Interviewer: One phenylalanine stands out on the surface of small nuclear ribonucleoprotein E: it sits on a helix, greasy and exposed, in the middle of the site a nanobody is meant to cover. Here are the two chains, each numbered straight through from its first residue.
Target: MLQSVLLLCFSLSAVLQNLIFRYLQNRSRIQVWLYEQVNMRIEGCIIGFDEYMNLVLDDAEEIHSKTKSRKQLGRIMLKGDNITLLQSVSN
Starting nanobody: QVQLVESGGGLVQAGGSLRLSCAASGFTSSNYTTHWYRQAPGKEREWVAAIFARSGNAHYADSVKGRFTISRDNAKNTVYLQMNSLKPEDTAVYYCNVLDIKSGSGFGHYWGQGTQVTVSS

Modelled complex:
């Protein structure tokens, strides 16, 4: 379950901080999964964050799960409370 | 509006040390992160280190870990980058950067003008 994975897998703050700094260091494009949002994801490059895991993404896109369409969002901020998963876009 | 002023750059021999400062004013929240980036001529900007304002937790790029130390003086609103065991590869313009996430949904992302660091062999 998403809640169990979040609680079980990690000391929340330390693991997330290290992961986000690795993405910053590598300039990785990431996908972001939002709490209770099954119909879309956000993809973008992290250009900043704070200790509450609020993220600023550049070149961000909204990806709709059903249509596979992409909507350009530009530079946005995501509230840390809504984030359930960060994943590198491996290509 | 937030203003960031870097200082402390200069010319130094390999193996030497410098301490950079990033003095900030105009913060509107305590919810912010200060970063150091650097950019050598003809190269992309590289993240170096970060420190959170409230916790003081610090993080470093692999290339500088063990040699650089980021720290913060809250009373002066100043972040420092102590650079030891400098190498010619550390030659770059060093920029400080602040992400200031405001209450509600707003945020500000600010850059300083940069300070040149040159490490000669």
């Amino acid at each position: 379950m998403l809640q169990s994975v979040l609680l079980l897998c990690f000391s929340l703050s330390a693991v997330l901080q290290n992961l986000i700094f690795r993405y910053l260091q590598n300039r990785s494009r990431i996908q972001v999964w939002l709490y209770e949002q099954v119909n879309m994801r956000i993809e973008g490059c992290i250009i900043g964050f704070d200790e509450y895991m609020n993220l600023v993404l550049d070149d961000a896109e909204e990806i709709h799960s059903k249509t596979k369409s992409r909507k350009q969002l530009g530079r946005i901020m995501l509230k840390g409370d809504n984030i359930t998963l960060l994943q590198s876009v491996s290509n | 509006q937030v203003q960031l002023v870097e200082s402390g750059g200069g010319l130094v021999q390999a193996g030497g040390s410098l301490r950079l400062s990033c003095a900030a004013s105009g913060f509107t929240s305590s919810n912010y992160t200060t970063h150091w980036y650097r950019q050598a001529p003809g190269k992309e900007r590289e993240w170096v280190a970060a420190i959170f304002a409230r916790s003081g937790n610090a993080h470093y790029a692999d290339s500088v870990k063990g040699r650089f130390t980021i720290s913060r003086d809250n009373a002066k609103n100043t972040v420092y980058l102590q650079m030891n065991s400098l190498k010619p590869e550390d030659t770059a313009v060093y920029y400080c950067n602040v992400l200031d996430i405001k209450s509600g949904s707003g945020f500000g992302h600010y850059w300083g003008q940069g300070t040149q660091v040159t490490v000669s062999s």
What surrounds that phenylalanine?

Designer: It is the target's F21. In the starting model, the binder's W47, A50, F52 and H59 all lie against it. Nearby, the target offers charge, with R22 and R27 on one side and E51 and D50 on the other. Beyond those is a strand surface of I47, G48, F49, V56 and M77, which the binder's CDR3 covers. Everything we discuss, structures and binding changes alike, is computed; nothing has been measured in a lab.

Interviewer: Start in CDR1, with the binder's H35. Does H35F make this binder a better binder?

Designer: Yes, it is predicted to be a better one, and F35 is carried forward. H35 only grazes the target's F21 and L24, while F35 rests against L24 and G48. A nonpolar ring probably suits this greasy patch better than histidine does. The binder's D62 also gains a hydrogen bond to Q25 in the model.

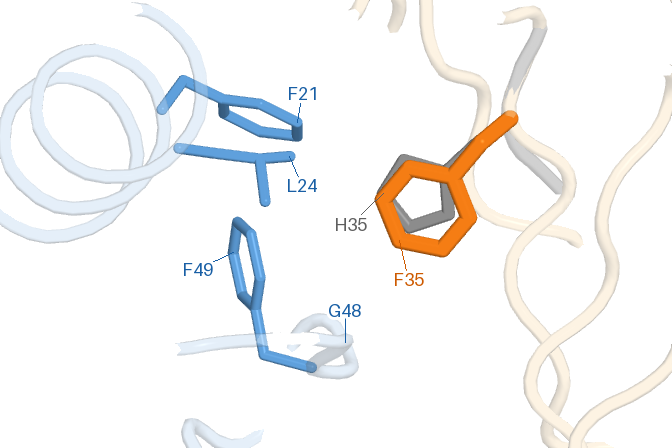
H35F, with the old side chain in gray, the new one in orange and the target's F21, L24, G48 and F49 in blue. Each close-up shows one of several predicted models, with close polar atoms joined by dashes; the description keeps to bonds found in a majority of the models.

Interviewer: Now CDR2. Would you be able to tell me whether S55L damages the interface between this binder and the target?

Designer: Yes, binding likely suffers, so S55 stays. This serine hydrogen-bonds to the target's E51 through both its backbone and its side chain. L55 makes neither bond and has only marginal contact with E51. Leucine's side chain can't hydrogen-bond, which probably explains part of the loss. The mutant's model also lacks the bonds from N31 to D50 and from T33 to F49, though N57 gains one to Q17.

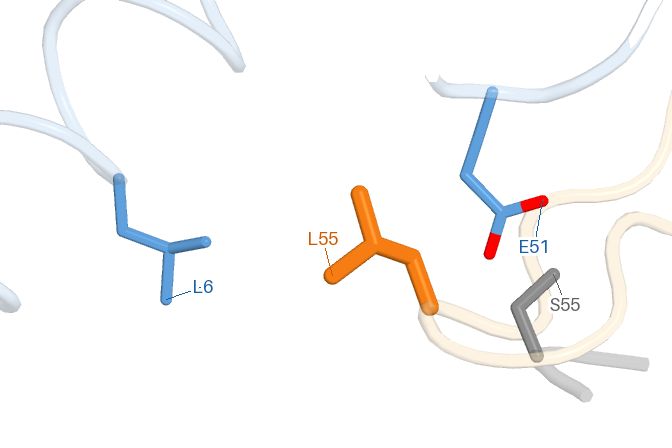
S55L beside the target's L6 and E51.

Interviewer: Over to CDR3, where I101 lies against D50, N54 and M77. Does I101H strengthen the binding of the binder to the target?

Designer: No, binding is predicted to stay about the same, and I101 is kept. H101 trades those contacts for a hydrogen bond to N54 and contact with Y52. Elsewhere F35 reaches F49, but N31 and T33 lose their hydrogen bonds to the target. The gains and losses may simply offset each other.

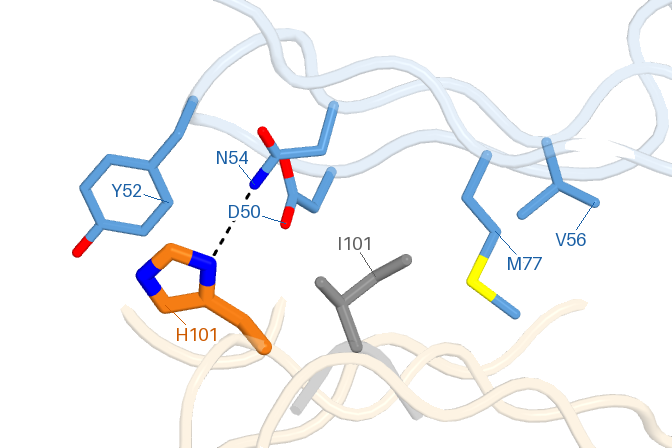
I101H with the target's D50, Y52, N54, V56 and M77.

Interviewer: T33 in CDR1 uses its side chain to hydrogen-bond to the backbone of the target's F49. Does T33L make this binder a better binder?

Designer: No, a far worse one, by prediction, so T33 remains. L33 lies against F21 and F49 but cannot make the hydrogen bond. Extra greasy contact apparently doesn't pay for losing that polar group. The damage may not all be local, since the model also loses the salt bridge between the binder's E44 and R27, and W47's contact with F21 and L24.

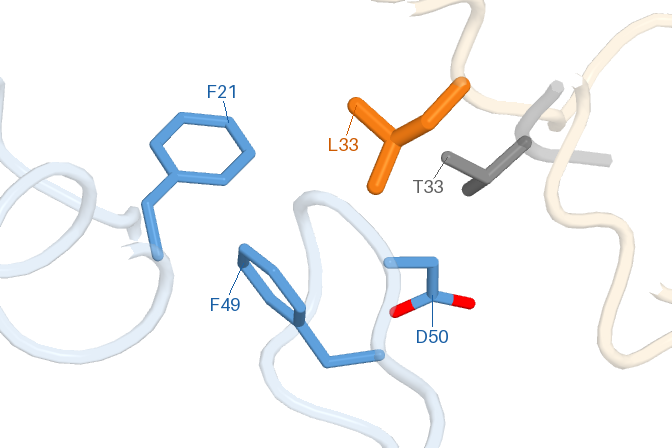
T33L with the target's F21, F49 and D50.

Interviewer: Near the end of CDR3, H109 sits against I47. Would you be able to tell me whether H109Y damages the interface?

Designer: No, it likely benefits binding, and Y109 joins F35 in the best design so far. The tyrosine keeps the contact with I47, adds a hydrogen bond to that residue's backbone and reaches R75. Its larger ring and hydroxyl plausibly suit a spot that is greasy and polar at once. Curiously, the hydrogen bonds from N31 and T33 are missing from this model too, so their absence doesn't always go with a worse prediction.

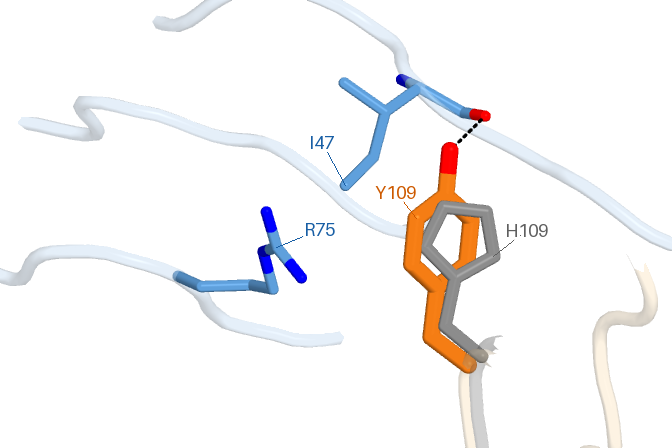
H109Y with the target's I47 and R75.

Interviewer: S105, also in CDR3, sits at the edge near M77. Does S105T strengthen the binding?

Designer: No, binding is expected to stay about the same, and S105 is kept. Serine and threonine both have only slight contact with M77. The swap adds one methyl group where little touches the target, so a flat result is unsurprising.

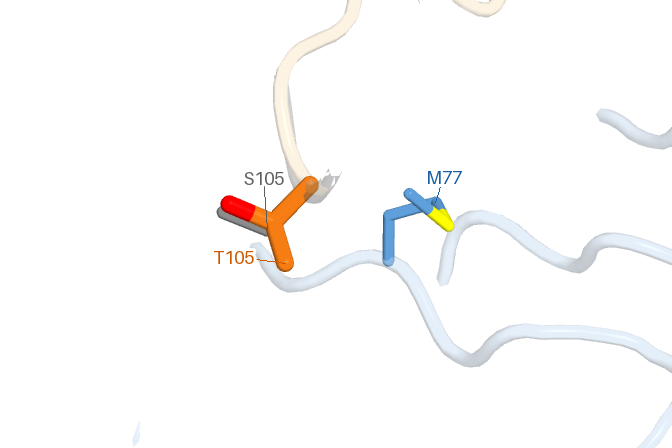
S105T with the target's M77.

Interviewer: Return to position 35, where the best design so far has phenylalanine against F21 and G48. Does F35M make this binder a better binder?

Designer: Yes, it does, according to the prediction, and M35 replaces F35 from here on. The contacts don't readily show why: M35 touches F21, L24, I47 and G48 only lightly. Methionine is nonpolar like phenylalanine but more flexible, which may let it fit here. T33's hydrogen bond to the backbone of F49 is also back in this model.

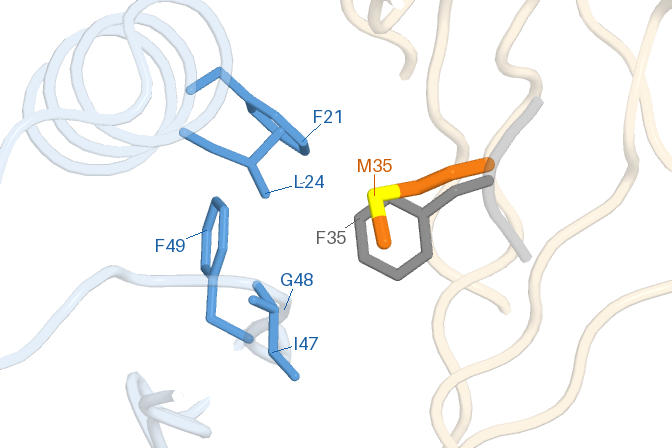
F35M with the target's F21, L24, I47, G48 and F49.

Interviewer: With M35 in place, try the threonine again. Would you be able to tell me whether S105T damages the interface now?

Designer: No, binding likely holds, about level with the best design so far, which keeps S105. T105 still has only a slight touch on M77. N57 gains a hydrogen bond to Q17 in the model, with no clear predicted benefit.

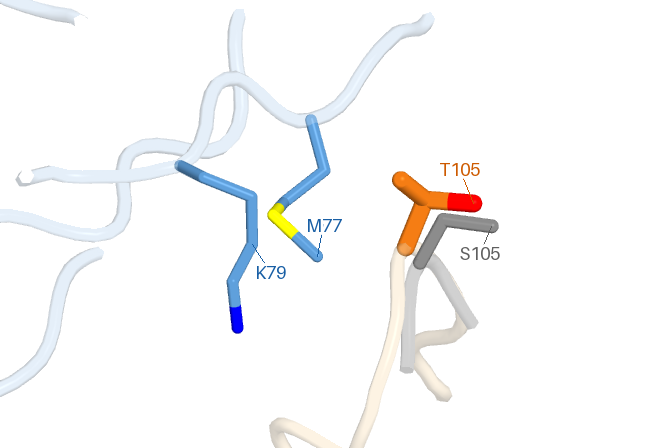
S105T in the M35 background, with the target's M77 and K79.

Interviewer: Next door is G106, which has no side chain to offer. Does G106L strengthen the binding?

Designer: No, binding is predicted to get weaker, and G106 stays. L106 makes no more of M77 than the glycine did, while the neighbouring F107 loses its contact with I76. A bulky side chain may disturb this stretch of loop without earning anything in return, but the contacts give only a thin explanation.

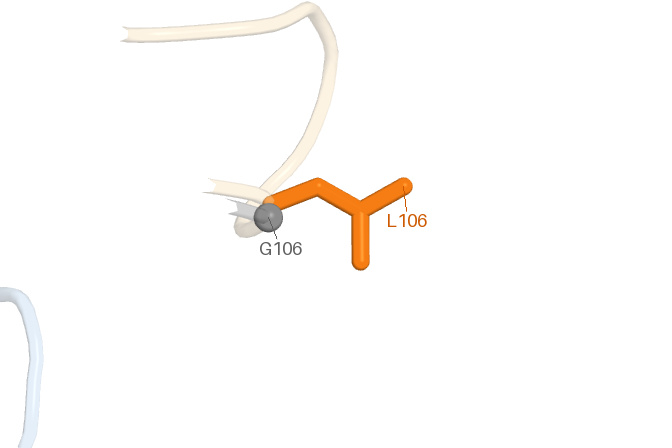
G106L, where no target residue is close enough to be drawn.

Interviewer: The target's R75 is positively charged and close to Y109. Does Y109D make this binder a better binder?

Designer: No, a worse one, in the model's estimate, so Y109 is retained. D109 does form a salt bridge with R75. But it gives up both the contact with I47 and the hydrogen bond to its backbone, and G104 loses its backbone hydrogen bond to K79. One new charge pair probably can't replace the tyrosine's mixed contact.

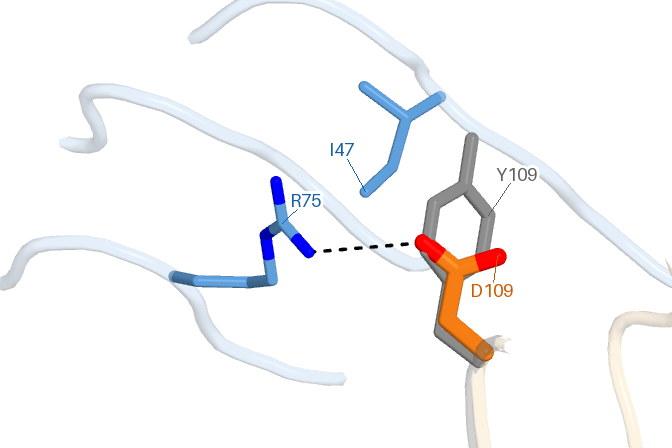
Y109D with the target's I47 and R75.

Interviewer: Back to S55 in CDR2, which still holds E51 through backbone and side chain. Would you be able to tell me whether S55V damages the interface?

Designer: Yes, binding likely suffers, and S55 is kept. V55 loses both hydrogen bonds and is left with marginal contact to E51. As with leucine, a nonpolar side chain seems a poor partner for an acid. Valine is smaller than leucine, so bulk alone is unlikely to be the problem.

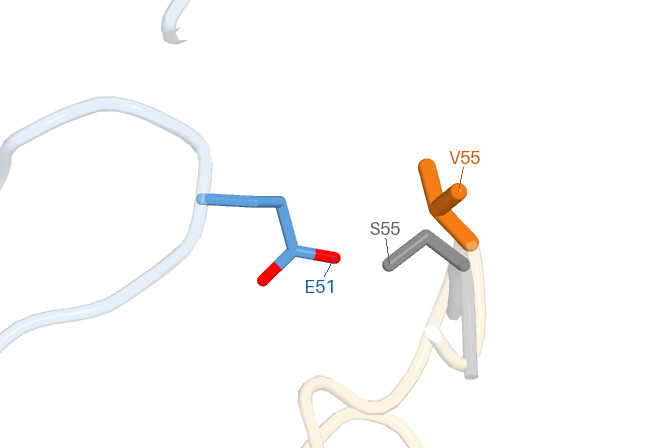
S55V with the target's E51.

Interviewer: What about restoring the original residue at 109, now that M35 is present? Does Y109H strengthen the binding?

Designer: No, binding is predicted to get weaker, so the tyrosine stays. H109 still lies against I47 but lacks the hydrogen bond to its backbone. That is the only contact change in the model, and it fits the idea that tyrosine earns its place partly through that bond.

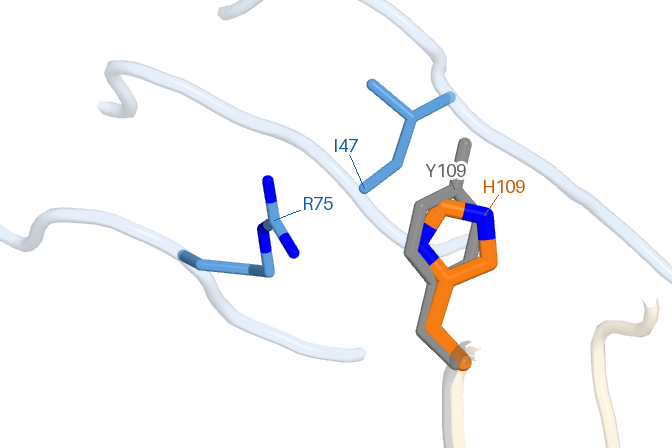
Y109H with the target's I47 and R75.

Interviewer: T33 again, this time with a side chain that is both polar and aromatic. Does T33H make this binder a better binder?

Designer: No, a far worse one, by prediction, and T33 stays in the best design so far. H33 rests against D50 but no longer hydrogen-bonds to F49's backbone. Being polar is evidently not enough; histidine's larger size may be part of the trouble.

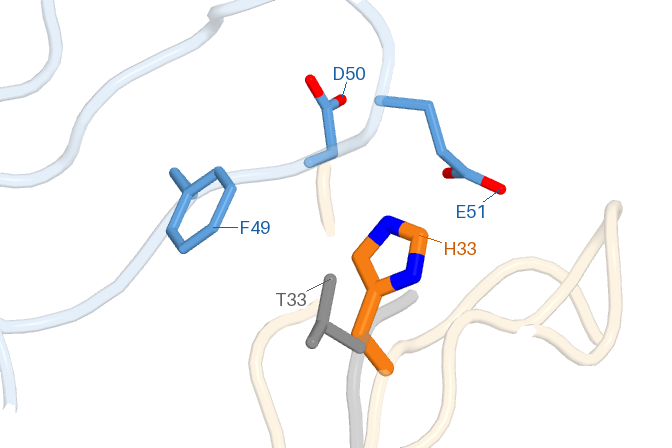
T33H with the target's F49, D50 and E51.

Interviewer: I101 still touches D50, N54 and M77. Would you be able to tell me whether I101Q damages the interface?

Designer: Yes, binding likely suffers, and I101 is kept. Q101 hydrogen-bonds to N54 but loses the isoleucine's greasy contacts. That can't be the full story, because H101 made a similar trade at no predicted cost, albeit in an earlier background. Here R45 also loses its backbone hydrogen bond to R27, and R54 and H59 lose contacts.

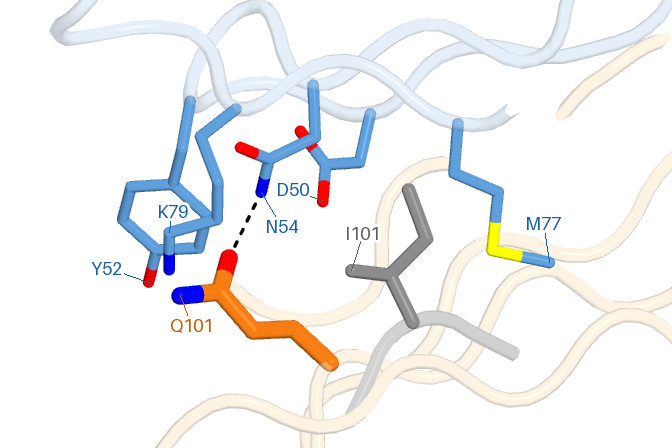
I101Q with the target's D50, Y52, N54, M77 and K79.

Interviewer: F107 covers V56, R75, I76 and M77. Does F107W strengthen the binding?

Designer: No, binding is expected to stay about the same, and F107 remains. W107 touches the same four residues, so one large aromatic seems to do the job of the other. I101 loses its contact with D50, without a clear predicted penalty.

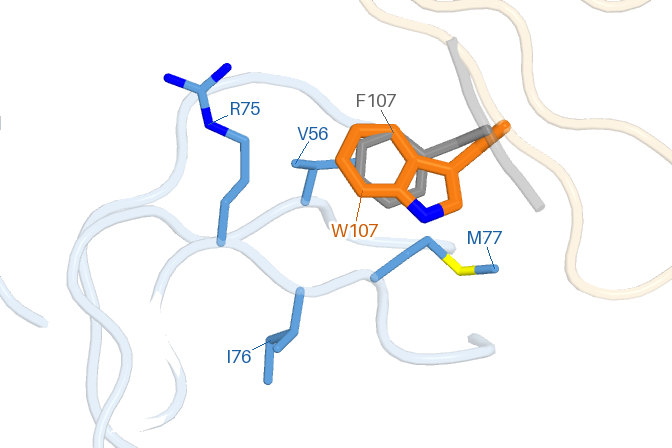
F107W with the target's V56, R75, I76 and M77.

Interviewer: With D50 near T33, a positive charge might look tempting. Does T33R make this binder a better binder?

Designer: No, a far worse one, by prediction, so T33 is kept. The model can't place R33 reliably, so there are no trustworthy new contacts to discuss. The threonine's hydrogen bond to F49 is gone, and a long, charged side chain is probably too much for this position.

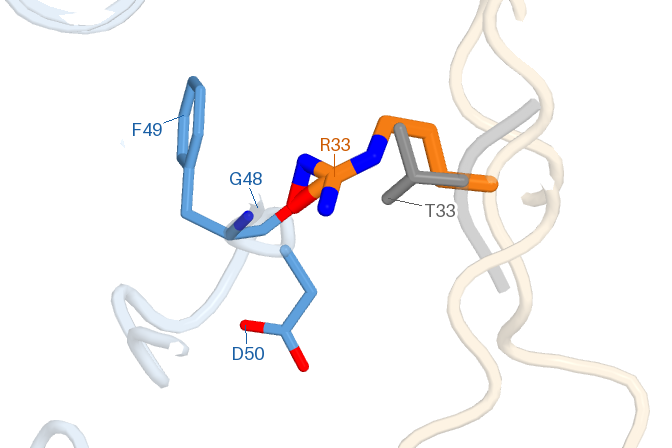
T33R with the target's G48, F49 and D50.

Interviewer: L99 in CDR3 rests on G48, F49 and V56. Would you be able to tell me whether L99F damages the interface?

Designer: Yes, binding likely suffers, and L99 stays. F99 actually touches more of the target, adding D50, N54 and M77. Yet I101 loses D50, F107 loses R75, and G104 loses its bond to K79. The larger ring may be crowding its neighbours.

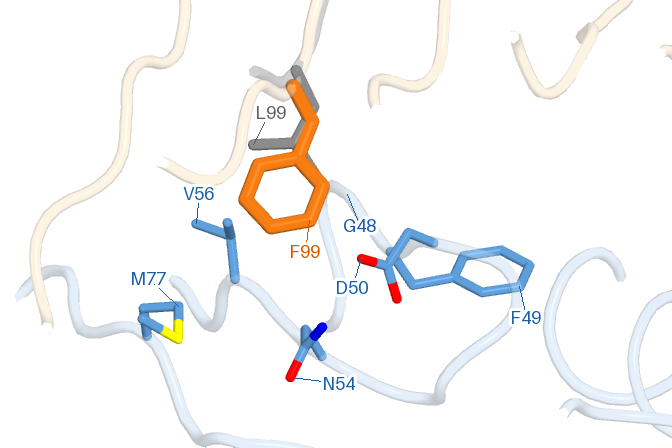
L99F with the target's G48, F49, D50, N54, V56 and M77.

Interviewer: So which design finishes on top, and what does this target want?

Designer: The best overall is the nanobody carrying M35 and Y109, predicted to bind far better than the start.
Final design: QVQLVESGGGLVQAGGSLRLSCAASGFTSSNYTTMWYRQAPGKEREWVAAIFARSGNAHYADSVKGRFTISRDNAKNTVYLQMNSLKPEDTAVYYCNVLDIKSGSGFGYYWGQGTQVTVSS

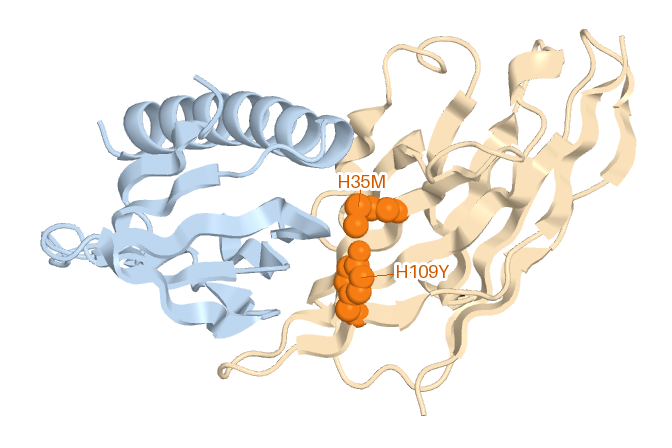
The whole final complex, with the target in pale blue, the binder in pale orange and the side chains at 35 and 109 as orange spheres.

Designer: The predictions favor a nonpolar residue at 35, facing F21, L24 and G48, with methionine ahead of phenylalanine and both ahead of histidine. At 109 they favor tyrosine, which covers I47 and bonds to its backbone; histidine and aspartate both fall short. Keep T33: leucine, histidine and arginine are all predicted to be far worse. Its bond to F49 is a likely reason, though not a certain one, since that bond also vanished in a model that improved. Keep a small polar serine at 55 to meet E51, and avoid greasy replacements there. In CDR3, a large aromatic at 107 suits V56, I76 and M77, while leucine at 99 does better than phenylalanine. Position 101 tolerated histidine but not glutamine, in different backgrounds, so isoleucine is the safer choice. Leave G106 without a side chain, and expect little from S105T. Above all, don't count contacts alone: L33, D109 and F99 each gained some and still came out worse in the predictions.